# Designing a nanobody against an Actinomycetota DUF4158 protein

A surface rich in arginine and other polar side chains is well served by water, so a binder must repay the cost of every group it buries. That is the problem at this site, a patch of helices and loops on a DUF4158 domain-containing protein from Actinomycetota.

Target sequence, possibly a single domain of the protein: MIACWTLIEADWTLLGNKTGPRRLGFALSLKFFELEARFPRHAGEIPQAAVEYVASQVKADAGMLASYRFSGRTFEYHRAQIRRASGFRERPLCSTLAN

Starting nanobody: QVQLVESGGGLVQAGGSLRLSCAVSGRISNDYFMGWFRQAPGKEREFVATIAWNVDGPLYADSVKGRFTISRDTAKNMVFLQMNSLKIEDTALYYCAVIEEIGDDDEELLKNVKYWGQGTQVTVSS

A model of the two together, with the target as the first chain:
């Protein structure tokens, strides 16, 4: 369901002025969290088609994901941002796929 | 276009406490971080603590963890550093900073500082 990886207005606000690998990694982590109710542990958990689709939306090279770590202090802050934003969660159409 | 003014420095005995304040004038992007750095005489400026402007999640240098607490009041546009159990080694000029991206090491963190304050002196005596 590629539509579940489409960035909406609220997502663009959260992306802010992030650039490069951090912009792509954040966007993927955000949509993954909406679908799976958890964060990815590594890039292999994210379908390649989703990586390419999100990369095109944020105007990033999909290969940049290799420079984004799903660990460490950048990822810690990204997870904190996403969790705080999700405190007012709606029922997304795609969230049931994870269950 | 952002100005940072630190206050609260002074002379204190080892084991004592100080609270530093940083007043921020101007707009801070939601994606930015606030931080405290310090520079002792003859040394390079070093990271002390950071906090995201709109998200909890402070980060501390190992040398201050458990003793220092960073906090912010976004309604008042202020950042604070509570310094407890002060040691002679904590003697330094303390700078407030606005940081565009946190990075994954202290070298990147320093390079990503967008605005510096003027500094406030903390002197710890035995």
């Amino acid at each position: 369901m590629i539509a579940c990886w489409t960035l909406i207005e609220a997502d663009w606000t959260l992306l802010g002025n992030k650039t490069g690998p951090r912009r792509l990694g954040f966007a993927l982590s955000l949509k993954f969290f909406e679908l799976e109710a958890r964060f990815p542990r590594h890039a292999g958990e994210i379908p390649q088609a989703a990586v390419e689709y999100v990369a095109s939306q944020v105007k990033a090279d999909a290969g940049m994901l290799a420079s984004y770590r799903f660990s460490g202090r950048t990822f810690e802050y990204h997870r904190a941002q996403i969790r705080r934003a999700s405190g007012f969660r709606e029922r997304p159409l795609c969230s049931t796929l994870a269950n | 276009q952002v100005q940072l003014v630190e206050s609260g420095g002074g002379l204190v005995q080892a084991g004592g406490s100080l609270r530093l304040s940083c007043a921020v004038s101007g707009r801070i992007s939601n994606d930015y971080f606030m931080g405290w750095f310090r520079q002792a005489p003859g040394k390079e400026r070093e990271f002390v603590a950071t906090i995201a402007w709109n998200v909890d999640g402070p980060l501390y240098a190992d040398s201050v963890k458990g003793r220092f607490t960073i906090s912010r009041d976004t309604a008042k546009n202020m950042v604070f550093l509570q310094m407890n159990s002060l040691k002679i080694e904590d003697t330094a000029l303390y700078y407030c900073a606005v940081i565009e991206e946190i990075g994954d090491d202290d070298e990147e963190l320093l390079k990503n500082v967008k605005y510096w304050g003027q500094g406030t002196q903390v002197t710890v005596s035995s």

Numbering is sequential along each chain and follows no antibody scheme. None of these binders has been made or assayed, and all structures and binding effects are predictions. The starting nanobody cannot be placed on the target with confidence. Each variant is built from the best design so far and compared with it.

## 1. P58→Q + I102→E + L109→Q

The binder is altered by P58→Q + I102→E + L109→Q, and its predicted grip on the target loosens. Nonpolar residues in CDR2 and CDR3 become polar, but neither design has a reliable binding geometry, so contacts cannot explain the loss. The starting sequence stays.

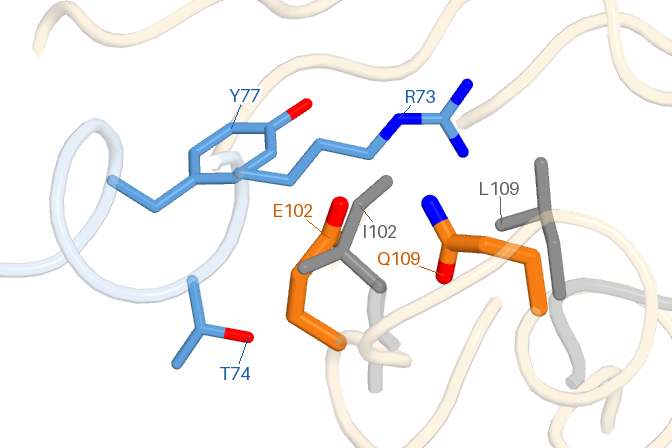
I102→E and L109→Q near target R73, T74 and Y77, with old side chains gray, new ones orange and target residues blue. In every panel, a dashed line is a polar contact in that particular model; the description keeps to bonds found in a majority of the models.

## 2. T50→A + G103→L + D105→Y

Applied to the starting design, T50→A + G103→L + D105→Y yields about the same predicted binding. CDR2 loses a hydroxyl, while CDR3 gains bulk and sheds a charge. The binder's placement remains uncertain, and the substitutions are set aside.

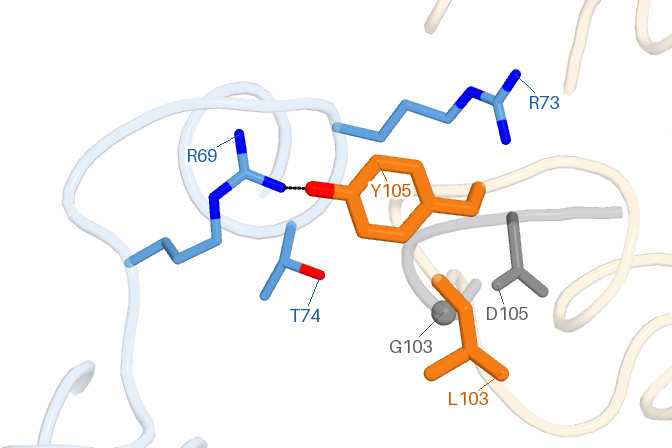
G103→L and D105→Y with target R69, R73 and T74.

## 3. D104→T

Predicted binding with D104→T worsens. A CDR3 carboxylate gives way to a neutral, branched side chain, which might suit a basic surface less well, though there is no dependable model of the complex to confirm it. Aspartate stays.

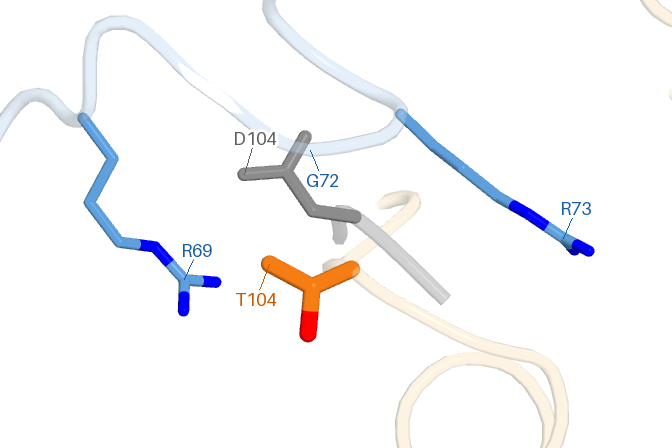
D104→T beside target R69, G72 and R73, with the old binder laid onto the new pose.

## 4. D31→L

D31→L yields a binder expected to grip the target about as firmly as the best design so far. Exchanging this CDR1 charge for a hydrophobic group leaves the binding mode unresolved, and leucine is not adopted.

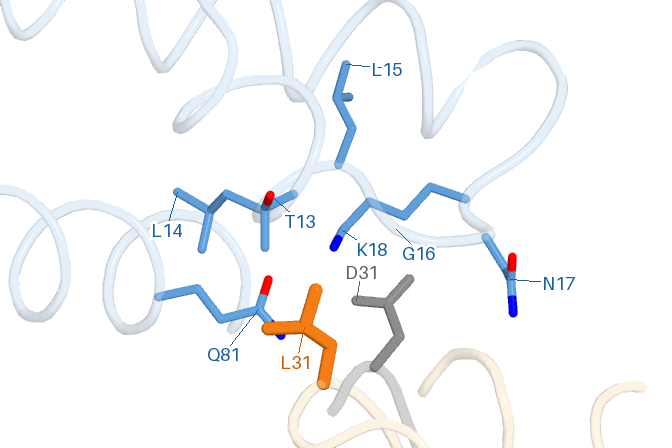
D31→L with target T13 through K18 and Q81.

## 5. A52→P + N54→D + E100→S

The A52→P + N54→D + E100→S variant's engagement with the target is predicted to strengthen. A defined complex now emerges. In CDR2, P52 rests against the ring of target Y77, and D54 hydrogen-bonds to target Y77 and Q81 through its side chain and to R84 through its backbone. S100 in CDR3 has no persistent partner.

Proline may steady the loop, and aspartate is a good acceptor for this polar helix, but the gain belongs to the group. All three carry forward.

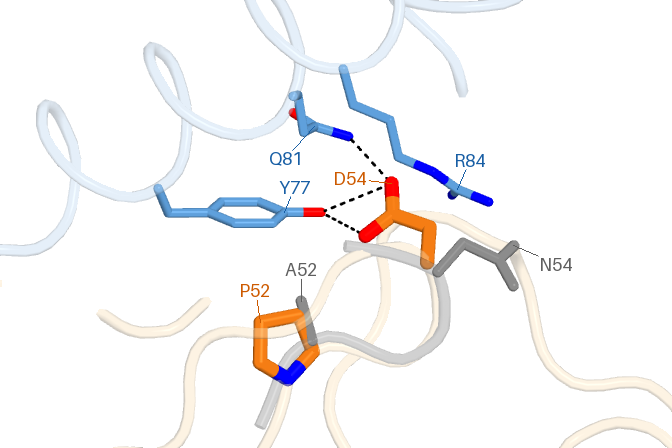
N54→D and A52→P with target Y77, Q81 and R84.

## 6. L109→M

When the binder is altered by L109→M, its modelled grip loosens. L109 in CDR3 only grazes target R73, yet with methionine the complex is no longer well defined. So faint a contact hardly explains this; the branched leucine may help support the loop. It stays.

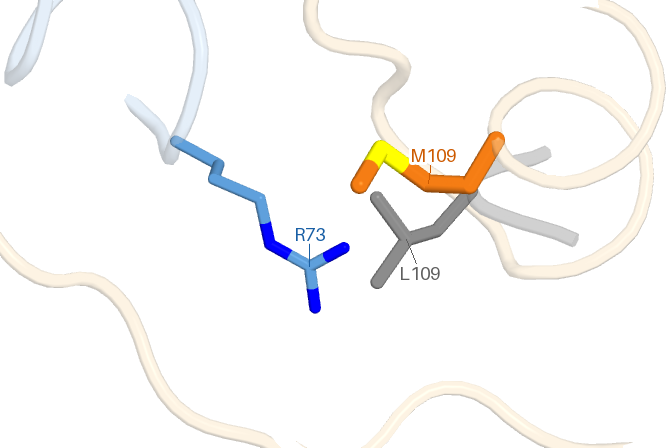
L109→M near target R73.

## 7. V55→M + G103→S

V55→M + G103→S yields a tighter predicted binder. In CDR2, M55 gives up valine's contact with target Y77 but still covers A80, Q81 and R84, where a flexible nonpolar chain can follow the carbon portions of long polar residues. In CDR3, the backbone hydrogen bond from position 103 moves from target T74 to R73.

Binder D31, framework F47 and L59 gain contact with target N17, R73 and E76, respectively, while binder D104 loses a hydrogen bond to T74. The broader footprint may explain the gain, and both substitutions are kept.

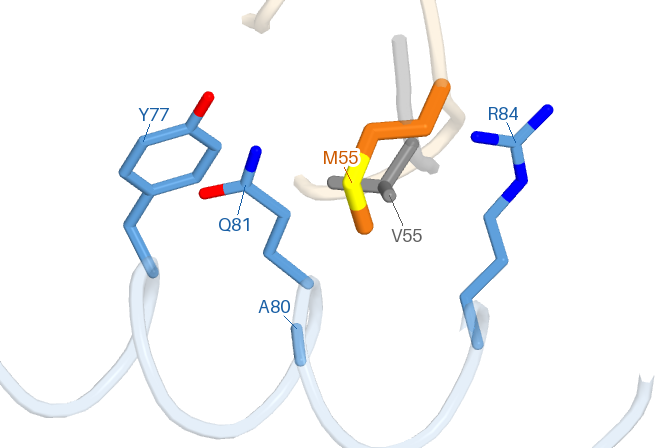
V55→M against target Y77, A80, Q81 and R84.

## 8. Y32→R + F33→V + D104→Q

Binding with Y32→R + F33→V + D104→Q is predicted to worsen. In CDR1, R32 loses tyrosine's faint contact with target N17, and V33 scarcely reaches Y77, which phenylalanine lies against. Q104 still hydrogen-bonds around target R73 and T74.

Binder M55 and I102 pick up Y77, but D31 loses N17 and F47 loses R73. Removing the aromatic ring and adding positive charge are both plausible costs. The variant is dropped.

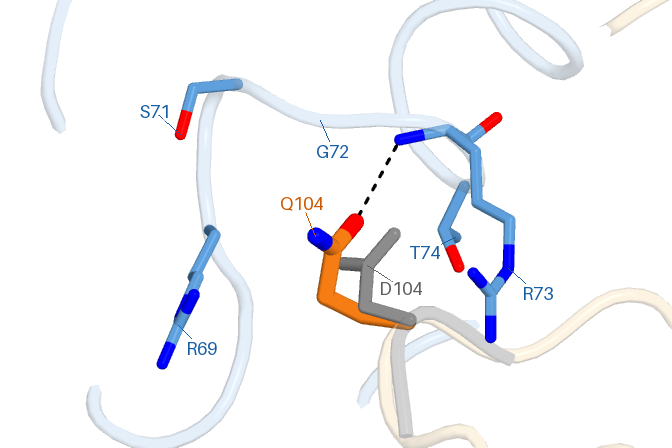
D104→Q with target R69 and S71 through T74.

## 9. D31→Y + F33→Y + D104→W

D31→Y + F33→Y + D104→W yields a binder predicted to grip far less firmly, and its placement becomes uncertain. In the best design so far, D31 hydrogen-bonds to the backbone of target N17, F33 meets Y77, and D104 bonds to the backbone of R73 and T74. Tryptophan cannot accept hydrogen bonds as aspartate does, and added bulk may crowd any of these positions. None is retained.

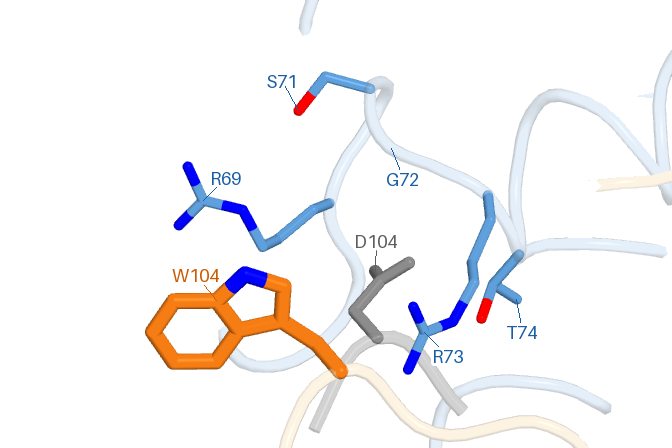
D104→W near target R69 and S71 through T74, with the variant laid onto the earlier design's pose.

## 10. D31→Y + D104→E

The D31→Y + D104→E variant's engagement likely fades. Y31 lies against target G16 and N17, and its hydrogen bond goes to the backbone of T13 in place of N17. E104 keeps the charge and the bonds to the R73 and T74 backbone, and touches more of that segment. The contacts offer no clear reason for the predicted loss, and both aspartates stay.

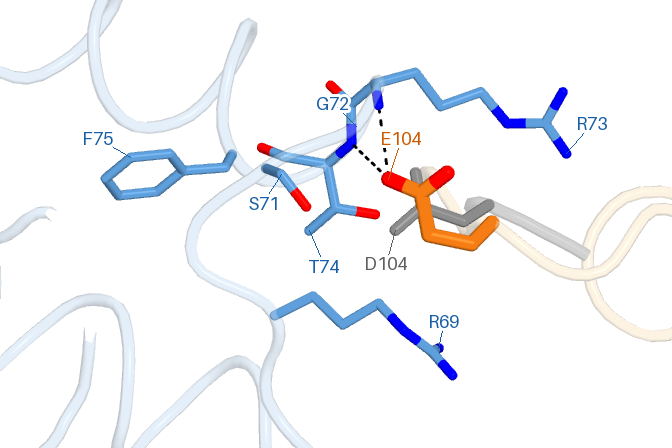
D104→E with target R69 and S71 through F75.

## 11. P52→M

The binder is altered by P52→M, and its predicted grip loosens sharply. Proline fits against target Y77, whereas the methionine variant has no trustworthy placement. A long, flexible side chain probably fits poorly here and also releases proline's restraint on CDR2. Proline stays.

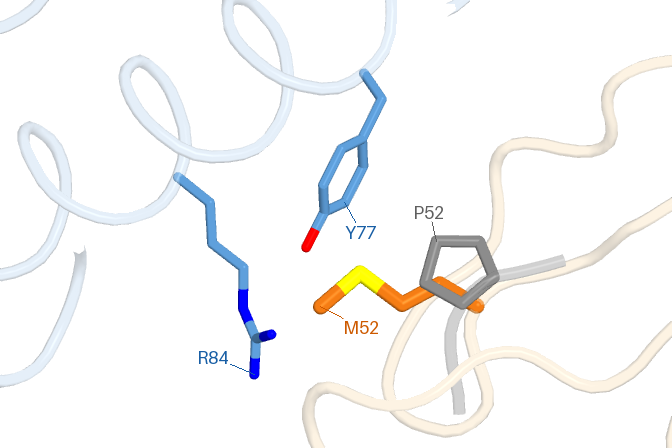
P52→M with target Y77 and R84.

## 12. S29→P

S29→P yields a binder roughly equivalent in predicted binding to the best design so far. Neither residue makes lasting contact with the target, so stiffening this part of CDR1 appears to offer little. Serine remains.

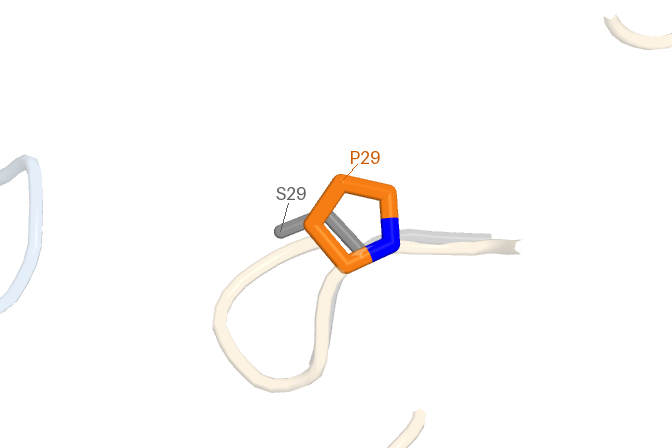
S29→P, with no target residue close enough to be drawn.

## 13. P52→A

Computed binding with P52→A worsens. Alanine still touches target Y77, and binder I102 shifts from R73 to Y77. This reversion isolates proline's contribution: merely reaching the tyrosine seems insufficient, and the ring's shape or rigidity probably matters. P52 is retained.

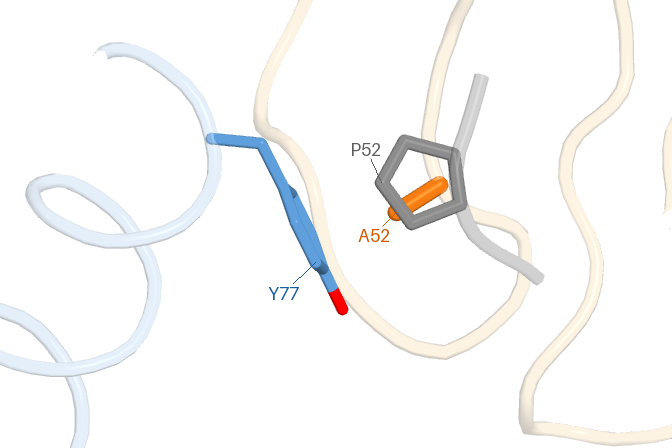
P52→A beside target Y77.

## 14. Y32→D + S103→A + D104→H

Y32→D + S103→A + D104→H yields a binder expected to hold the target far less firmly. D32 loses the light touch on target N17, and A103 only brushes R73 and T74, without serine's backbone bond to R73. H104 turns to target R69 and bonds to T74 through its own backbone, but loses aspartate's bonds to the target backbone. This thinning of the CDR3 network is a plausible cause, and the variant is discarded.

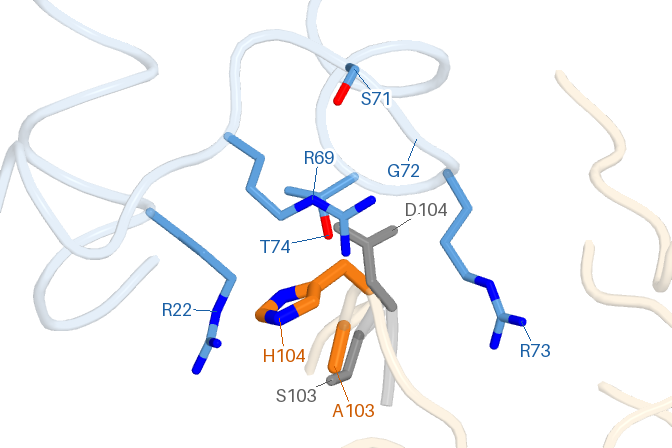
D104→H and S103→A with target R22, R69 and S71 through T74.

## 15. G57→V

The G57→V variant's engagement is predicted to intensify greatly. Glycine at this CDR2 position has no steady partner, while valine settles against target A80. Alanine's small side chain leaves room on the helix that a compact hydrophobic group can plausibly fill.

The effects spread: binder D54 gains a salt bridge with target R84, the S100 backbone bonds to N17, and E101 contacts K18, although D104 loses contact with G72. Valine seems to seat the whole binder better, and it carries forward.

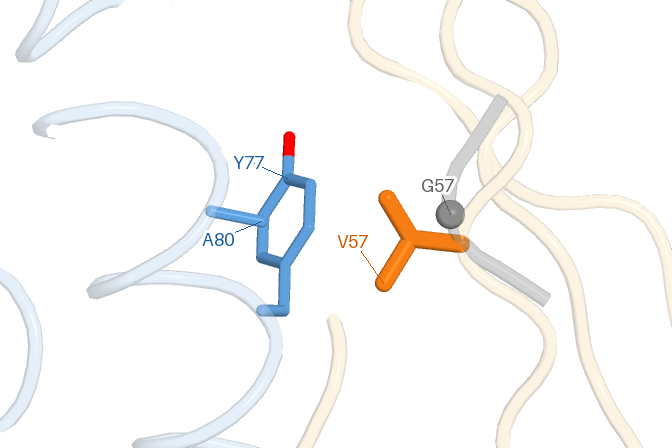
G57→V with target Y77 and A80.

## 16. P52→S + D54→N + E101→D

With the binder altered by P52→S + D54→N + E101→D, its modelled grip becomes much looser. S52 still touches target Y77, but neutral N54 loses both the salt bridge and the backbone bond to R84. In CDR3, D101 keeps glutamate's salt bridge with target R22 yet loses its hydrogen bonds to T19 and contact with K18, probably for lack of reach.

New contacts, including a salt bridge from binder K65 to target E76, do not compensate. The blame cannot be apportioned, and all three are rejected.

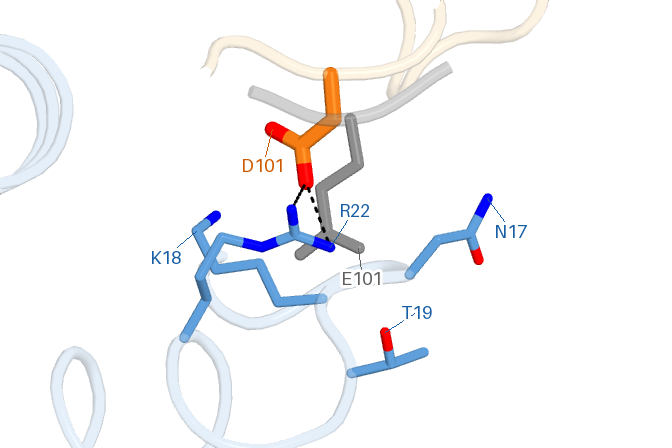
E101→D with target N17, K18, T19 and R22.

## 17. F33→G + I102→L + D104→N

F33→G + I102→L + D104→N yields a much weaker predicted binder. G33 abandons target Y77, and L102 only skims R22, T74 and Y77, where isoleucine sits firmly against R73 and T74. N104 preserves most of aspartate's hydrogen bonding.

Binder D54 and M55 gain contact with Y77, but V57 loses target A80 and L59 loses E76. Poorer nonpolar packing is a likely contributor, and the variant is dropped.

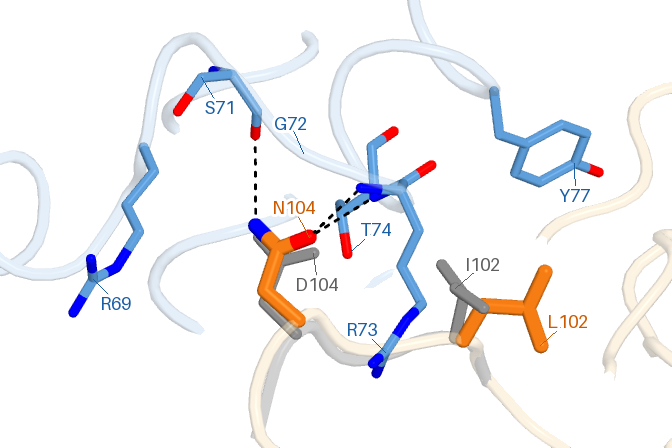
D104→N and I102→L with target R69, S71 through T74, and Y77.

## 18. D104→S

Predicted binding with D104→S worsens. Aspartate hydrogen-bonds to both target R73 and T74, including their backbone, while serine keeps only the bonds to T74. A short carboxylate probably suits the backbone NH groups where this target loop enters a helix, consistent with every replacement tried here appearing in a weaker predicted binder. D104 stays.

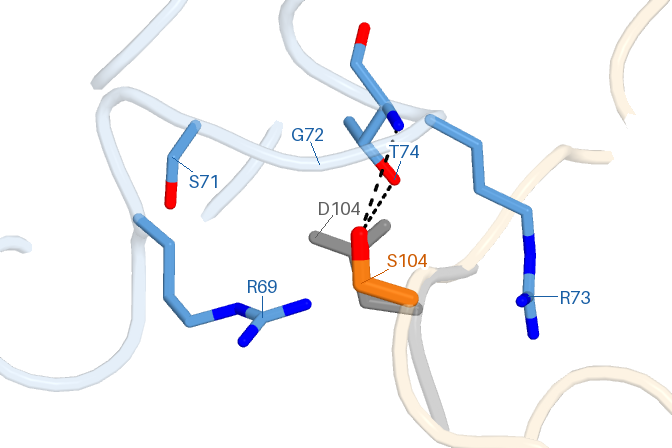
D104→S with target R69 and S71 through T74.

## 19. D106→E

D106→E yields a binder computed to grip less firmly. D106 in CDR3 forms a salt bridge with target R73, whereas glutamate makes only glancing contact. Binder D104 regains target G72, but the extra methylene at 106 apparently misplaces the charge. Aspartate is kept.

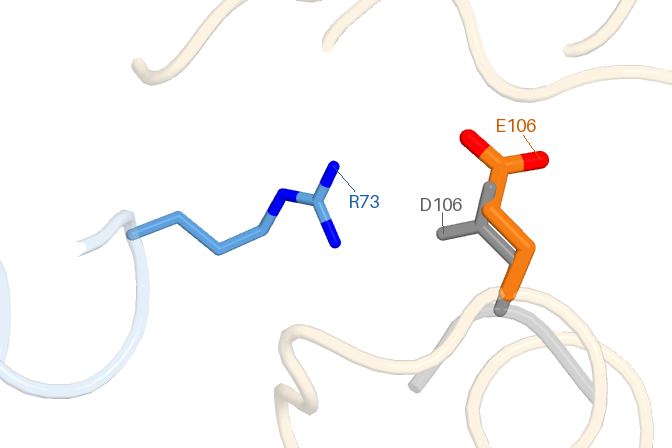
D106→E beside target R73.

## The resulting design

The best design overall is variant 15, carrying A52→P + N54→D + V55→M + G57→V + E100→S + G103→S. It has a confidently modelled interface and is predicted to bind far better than the start.

Final nanobody: QVQLVESGGGLVQAGGSLRLSCAVSGRISNDYFMGWFRQAPGKEREFVATIPWDMDVPLYADSVKGRFTISRDTAKNMVFLQMNSLKIEDTALYYCAVISEISDDDEELLKNVKYWGQGTQVTVSS

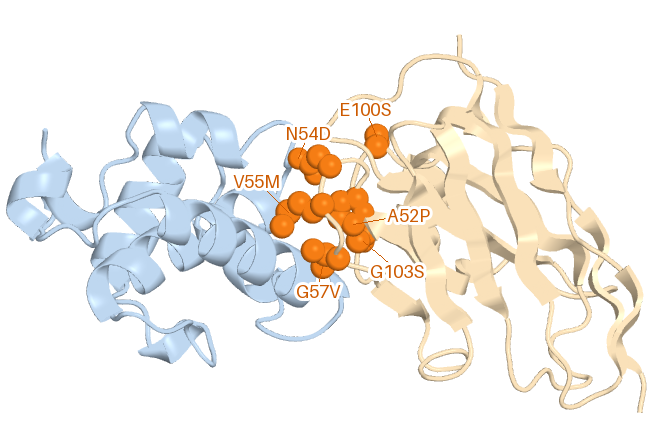
The final complex, with the target pale blue, the binder pale orange and side chains that differ from the start shown as orange spheres.

## What this target wants

The predictions favor nonpolar cover along the target helix that runs from R73 to R84. Binder F33 and P52 meet Y77, M55 spans A80, Q81 and R84, and F47, L59 and I102 together cover R73, T74 and E76. The best-isolated preferences here are proline at binder position 52 and valine at 57, against target A80.

Around that cover, they favor acids of the right length. Binder D54 pairs with target R84, D106 with R73, and E101 and E108 with R22. E101 also reaches target T19, while D104 bonds to the backbone of R73 and T74.

The predictions argue against replacing binder P52, D104 or L109, and against lengthening D106. Shrinking F33, neutralizing D54 and shortening E101 also look unfavorable, though these appear only in combination with other substitutions. On this surface, keeping a charge or adding a contact does not ensure better predicted binding; the side chain's shape and reach must also fit.